The binder covered a mostly helical face of the acyl carrier protein from Helicobacter, where hydrophobic side chains lie among acidic ones, along with neighbouring loops. The binder was a nanobody (VHH), and both chains are numbered sequentially, without an antibody numbering scheme.

Target sequence: MEQQVYEILSNILETPANAQTALSMSSCPAWTSLAHIDIIMSCEETFDIAFGQEDLPTLTSQEALIAKIAELVNAK

Starting nanobody: EVQLVESGGGLVQAGGSLRLSCAASGFSITGAYGYWYRQAPGKEREWVAAINPRGGTRYADSVKGRFTISRDNSKNTVYLQMNSLKPEDTAVYYCNVLDLSNLEDWQNYWGQGTQVTVSS

Folding the sequences together gives this model.
Amino acid sequence: MEQQVYEILSNILETPANAQTALSMSSCPAWTSLAHIDIIMSCEETFDIAFGQEDLPTLTSQEALIAKIAELVNAK
Amino acid sequence: EVQLVESGGGLVQAGGSLRLSCAASGFSITGAYGYWYRQAPGKEREWVAAINPRGGTRYADSVKGRFTISRDNSKNTVYLQMNSLKPEDTAVYYCNVLDLSNLEDWQNYWGQGTQVTVSS
């Protein structure tokens, strides 16, 4: 699960993503609004989940994505 | 100038169907997320369905197989087709459109809500 999130982030942001990185919208200039939409859609497609509207503006770091995805996947 | 106008709510017999519409004006829903929420009396608002900009859909377990969210970008409208309605589906249904195109000014639009009442 986490490795798939890292692959999505690295592909879209064109930068390394792994357990040692702390990628976020605030620290990564490549994480633009367009990239954010792509990241969110790719996660929803990859894990067959739907993020709530309240969550979308808050899922702006790799840690936040992983935590919310784990929550939604476990609730399936 | 910016509006979400919901329609299609009303009173329906159990087992019946309704189609809710959420027409946007003053902005384009292309590239936006569409959501439906509902709130029954005395309960917290709950998520019902979501549709992403590419048309990917997700549903709450309580409505899966009975409700279908869709979008028509040419009509700038999000829909909720509700089939096999049950009394427990009685609620005010809210349309929500989230425009993520501007990171510094995320636009979160809500409709006024439309009442759906399912009688036994």

All structures and binding outcomes here were computed, not measured.

## Y35->R

In CDR1 of the binder, Y35 hydrogen-bonded to the backbone of target F51 and lay against Q53 and L56. Predicted binding by the Y35->R variant trailed that of the starting design. No reliable pose emerged, but a flexible, charged arginine may be a poor substitute for a flat ring beside L56.

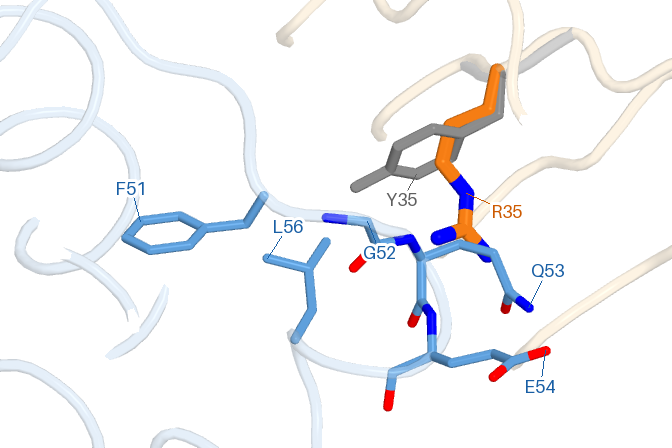
Y35->R overlaid on the earlier pose near target F51, Q53 and L56, with the old side chain gray, the new one orange and target residues blue. Each close-up shows one of several predicted models, with close polar atoms joined by dashes; the description keeps to bonds found in a majority of the models.

## G31->L and R58->H

G31 in CDR1 grazed target I37. R58 in CDR2 formed a salt bridge with D48, hydrogen-bonded to the backbones of E44 and I49, and packed along D48 to A50. Together, the mutations were predicted to help binding, and both were carried forward.

L31 reached target L34, while H58 kept only the I49 hydrogen bond and A50 contact. Binder W106 also lost touch with L56. Added hydrophobic contact may have outweighed the lost salt bridge, though neither mutation was tested alone.

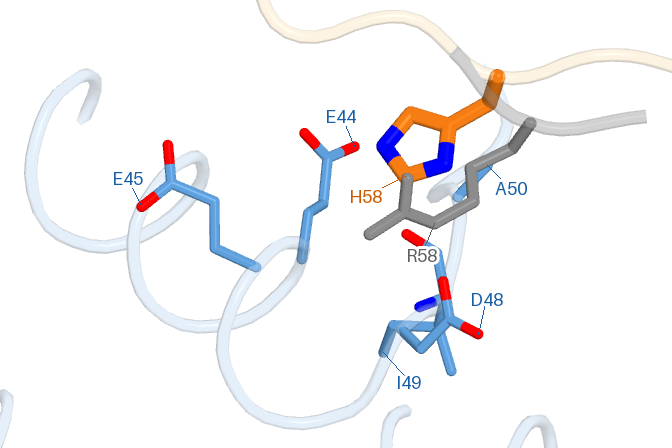
R58->H beside target E44, D48, I49 and A50.

## P53->I

The binder's P53, in CDR2, rested on target I37 and M41. With P53->I, predicted affinity fell below that of the best design so far. The variant could not be placed confidently. Isoleucine suits such greasy neighbours, so the loop may have needed proline's rigidity or compactness.

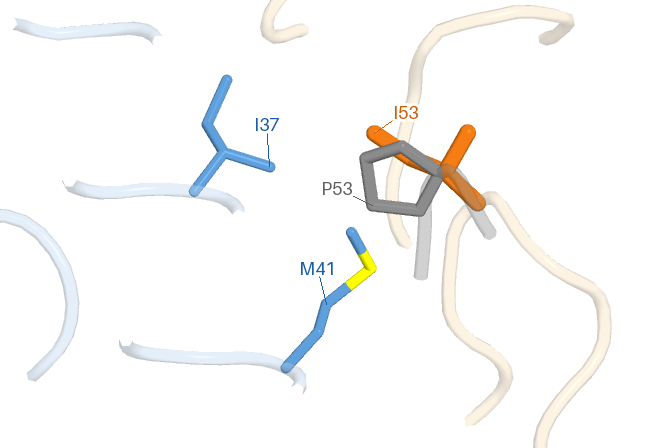
P53->I near target I37 and M41.

## S101->A

S101 in CDR3 made a backbone hydrogen bond to target S33. Introducing S101->A was a neutral change for predicted binding, and it was not kept. Alanine only brushed S33, suggesting that this bond contributed little.

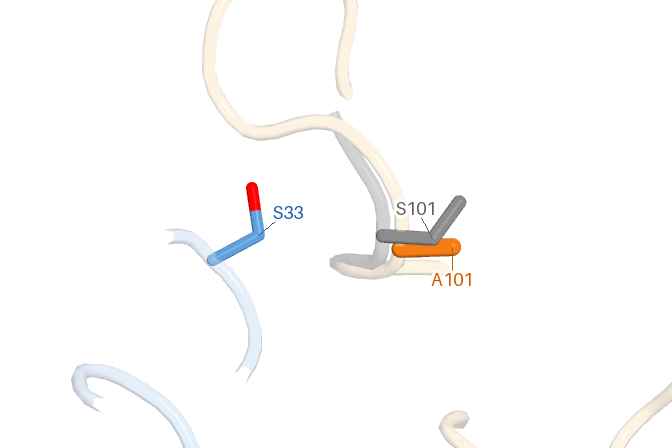
S101->A next to target S33.

## Y35->P

Binder Y35 was hydrogen-bonded to the backbone of target F51 and packed against Q53. The Y35->P variant was predicted to bind less well than the best design so far. Its pose was uncertain. Proline removes the aromatic ring and may also distort the supporting strand.

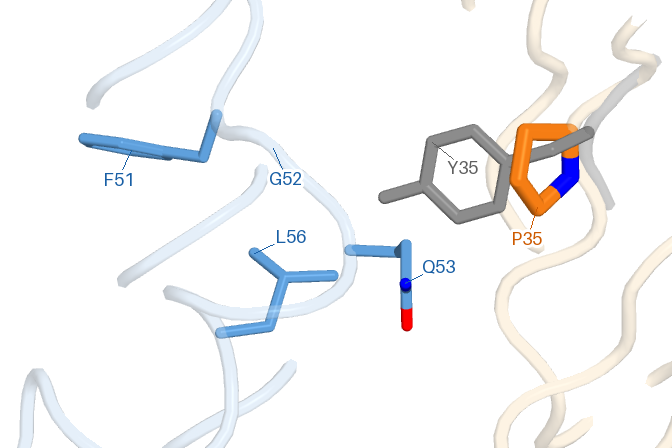
Y35->P overlaid on the earlier pose near target F51, G52, Q53 and L56.

## S101->T

This mutation added a methyl group to binder S101, whose backbone bonded to target S33. S101->T seemed not to matter for predicted binding, and serine stayed. The bond survived, although binder L31 lost its contact with L34. A main-chain interaction plausibly tolerates different small side chains.

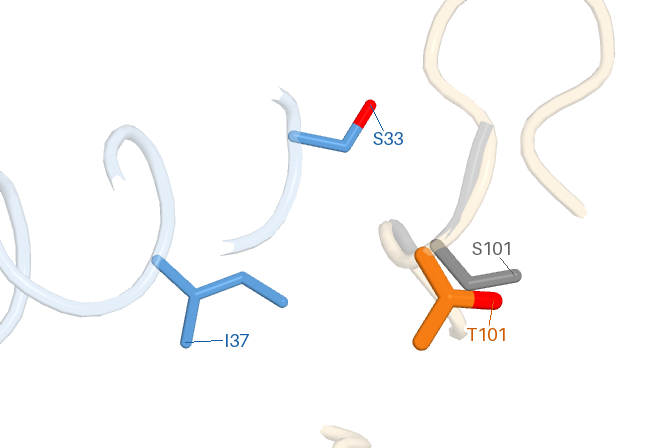
S101->T beside target S33 and I37.

## Y33->S and N108->L

Y33 in CDR1 packed against target I40, E44 and L56 and hydrogen-bonded to E44. N108 in CDR3 hydrogen-bonded to Q53. With both replaced, predicted affinity dropped far below that of the best design so far. There was no dependable pose. Serine lacks tyrosine's reach and leucine's side chain cannot hydrogen-bond, so either could have been responsible.

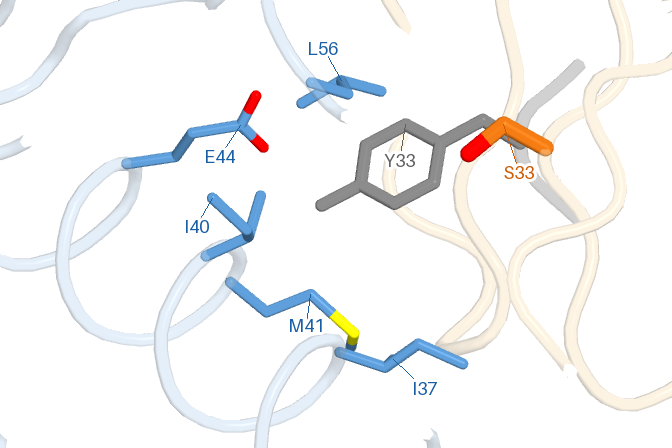
Y33->S near target I40, E44 and L56.

## R54->Y and L100->I

R54 in CDR2 formed salt bridges with target D38 and E45 and touched M41, while L100 in CDR3 lay against I37 and L56. The pair was a large setback for predicted binding. Without a trustworthy pose, the lost charge and added bulk at 54 could not be separated from the altered branching at 100.

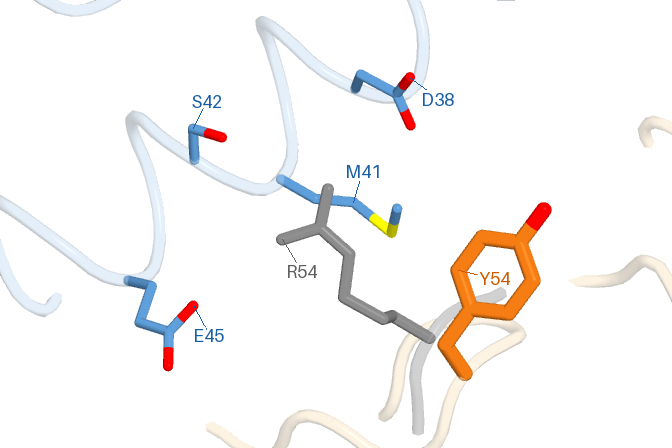
R54->Y near target D38, M41 and E45.

## L100->P

Binder L100 spanned the hydrophobic target residues I37 and L56. Predicted binding by the L100->P variant fell short of the best design so far. No clear pose resulted. Proline may have been too short to reach both residues, or may have bent CDR3.

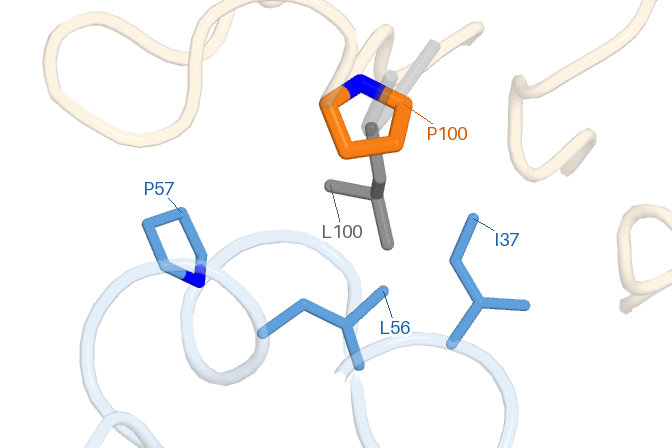
L100->P near target I37, L56 and P57.

## P53->M

Methionine replaced binder P53, which sat against target I37 and M41. The mutation was predicted to hurt binding and gave no convincing pose. As with isoleucine, a larger hydrophobic residue did not substitute for proline, again suggesting that loop shape or space mattered.

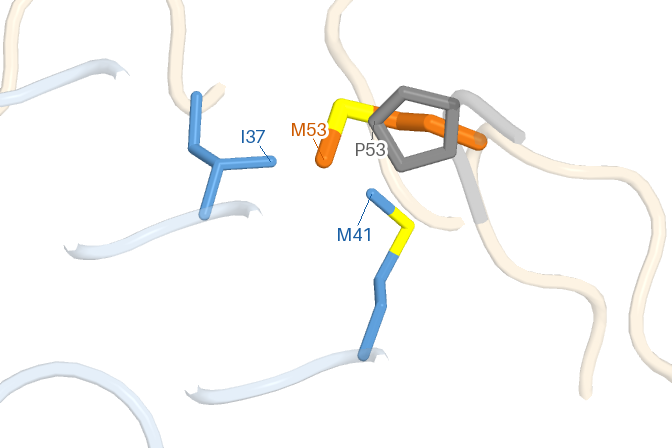
P53->M near target I37 and M41.

## L98->V

L98 in CDR3 packed against target Q53 and L56. With L98->V, predicted affinity improved over the best design so far, and the mutation was kept. Valine touched the same two residues, so the contacts did not explain the gain. The shorter side chain may simply have fitted more easily.

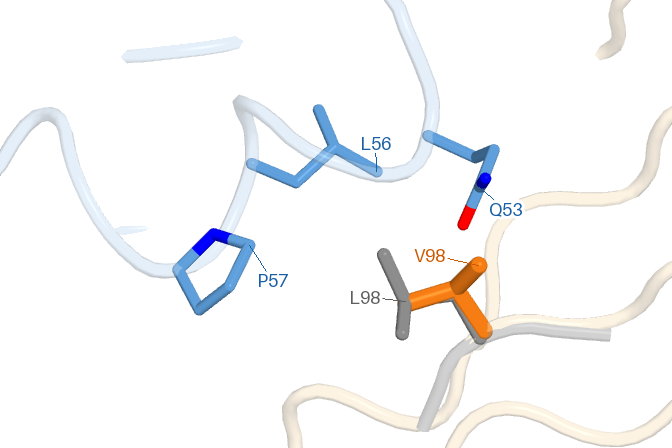
L98->V beside target Q53, L56 and P57.

## Y33->L and N108->D

Binder Y33 now contacted target I40, M41, E44 and L56, with a hydrogen bond to E44, and N108 still bonded to Q53. The two mutations were a severe setback for predicted binding, and the pose was unresolved. Leucine cannot bond to E44, and aspartate brings negative charge toward an acidic target, but their separate effects remained unknown.

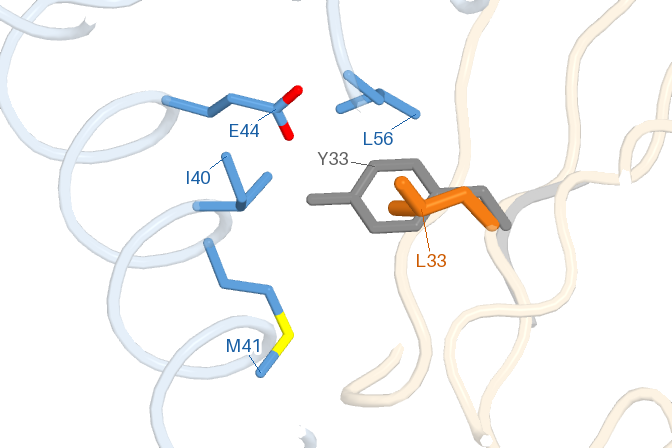
Y33->L near target I40, M41, E44 and L56.

## Y35->F

Binder Y35 hydrogen-bonded to the backbones of target F51 and Q53 and packed against Q53 and L56. Predicted binding by the Y35->F variant resembled that of the best design so far, which stayed unchanged. Phenylalanine lost the hydrogen bonds but kept the packing. Alongside the arginine and proline results, this suggested that the ring mattered more than the hydroxyl.

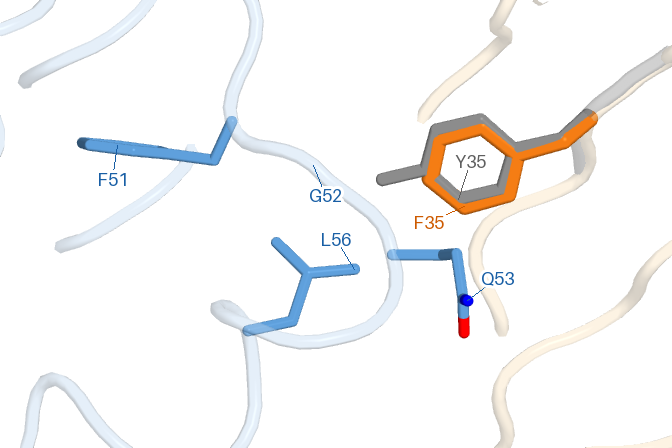
Y35->F beside target F51, G52, Q53 and L56.

## W106->I

W106 in CDR3 leaned on target P57. W106->I was predicted to help binding greatly and was carried forward.

Isoleucine only skimmed L56 and P57, but contacts shifted elsewhere. Binder Y35 gained packing with F51 and a hydrogen bond to the G52 backbone, and the L100 backbone bonded to S33. In CDR2, N52 lost a hydrogen bond to E44, P53 its contact with M41, and R54 its salt bridge with E45. Removing the bulky tryptophan may have let the nanobody settle into a better position.

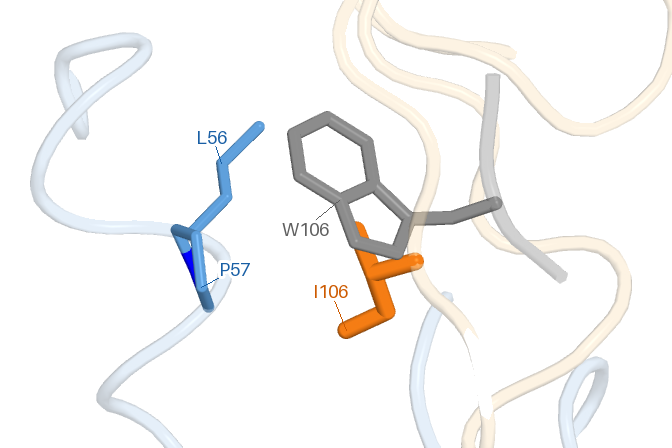
W106->I near target L56 and P57.

## R54->Y and S101->D

Binder R54 paired with target D38 and touched M41, and the S101 backbone bonded to S33. With both mutated, predicted affinity was lower than for the best design so far. Y54 packed against I37 and M41 without the salt bridge, while D101 kept the backbone bond. Tyrosine's bulk or the more negative charge facing an acidic surface could have been the cause.

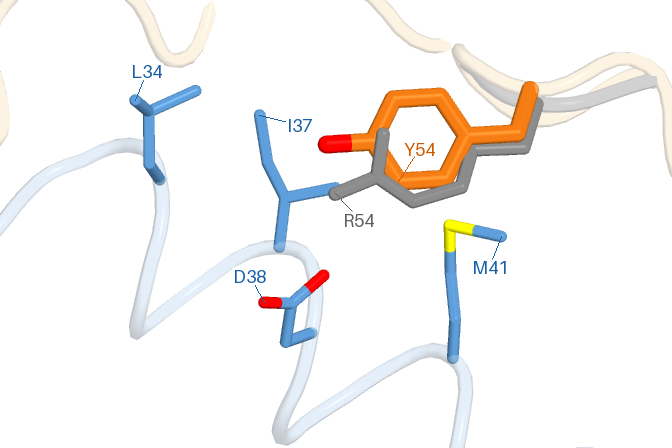
R54->Y beside target I37, D38 and M41.

## R54->S

Here binder R54, with its D38 salt bridge and M41 contact, was mutated alone. R54->S was neutral for predicted binding and was not adopted. Serine still touched target M41, and binder P53 regained contact with it. The salt bridge thus appeared dispensable, so its loss alone probably did not explain the tyrosine variants.

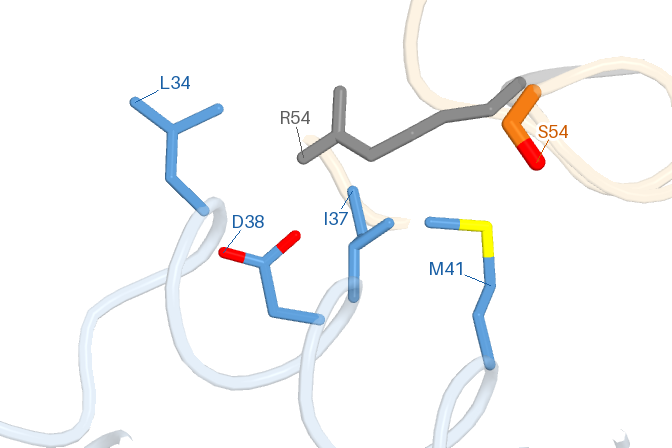
R54->S beside target I37, D38 and M41.

## What the target wants

The best design overall carried G31->L, R58->H, L98->V and W106->I. It was predicted to bind far better than the start, with moderate confidence in the modelled interface.

Final nanobody: EVQLVESGGGLVQAGGSLRLSCAASGFSITLAYGYWYRQAPGKEREWVAAINPRGGTHYADSVKGRFTISRDNSKNTVYLQMNSLKPEDTAVYYCNVVDLSNLEDIQNYWGQGTQVTVSS

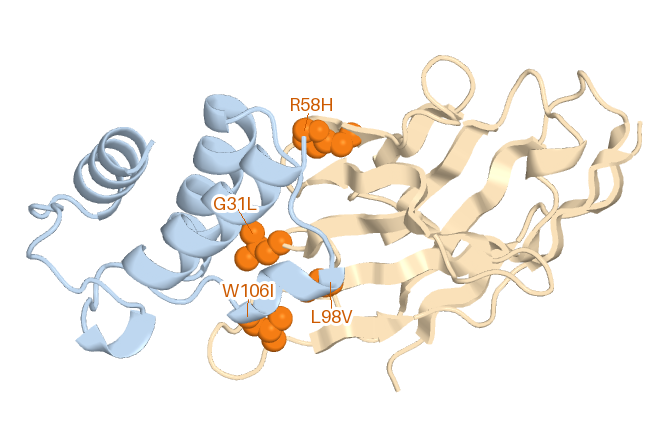
The final complex, with the target pale blue, the binder pale orange and side chains differing from the start as orange spheres.

The predictions favored hydrophobic cover over target I37, I40, M41 and L56, with close packing around Q53. On the binder, this meant an aromatic ring at 35, proline at 53, leucine rather than proline at 100, and smaller branched residues at 98 and 106, valine and isoleucine respectively. Y33 and N108, which bonded to target E44 and Q53, looked worth preserving, though they were only changed together. L31 and H58 were likewise supported only as a pair.

Binder position 101 tolerated small neutral residues, and the salt bridges from 54 and 58 appeared optional. The predictions argued against arginine or proline at 35, larger hydrophobic residues at 53 and tryptophan at 106. Tyrosine at 54 and added aspartates were also suspect, although each was tried only alongside another mutation.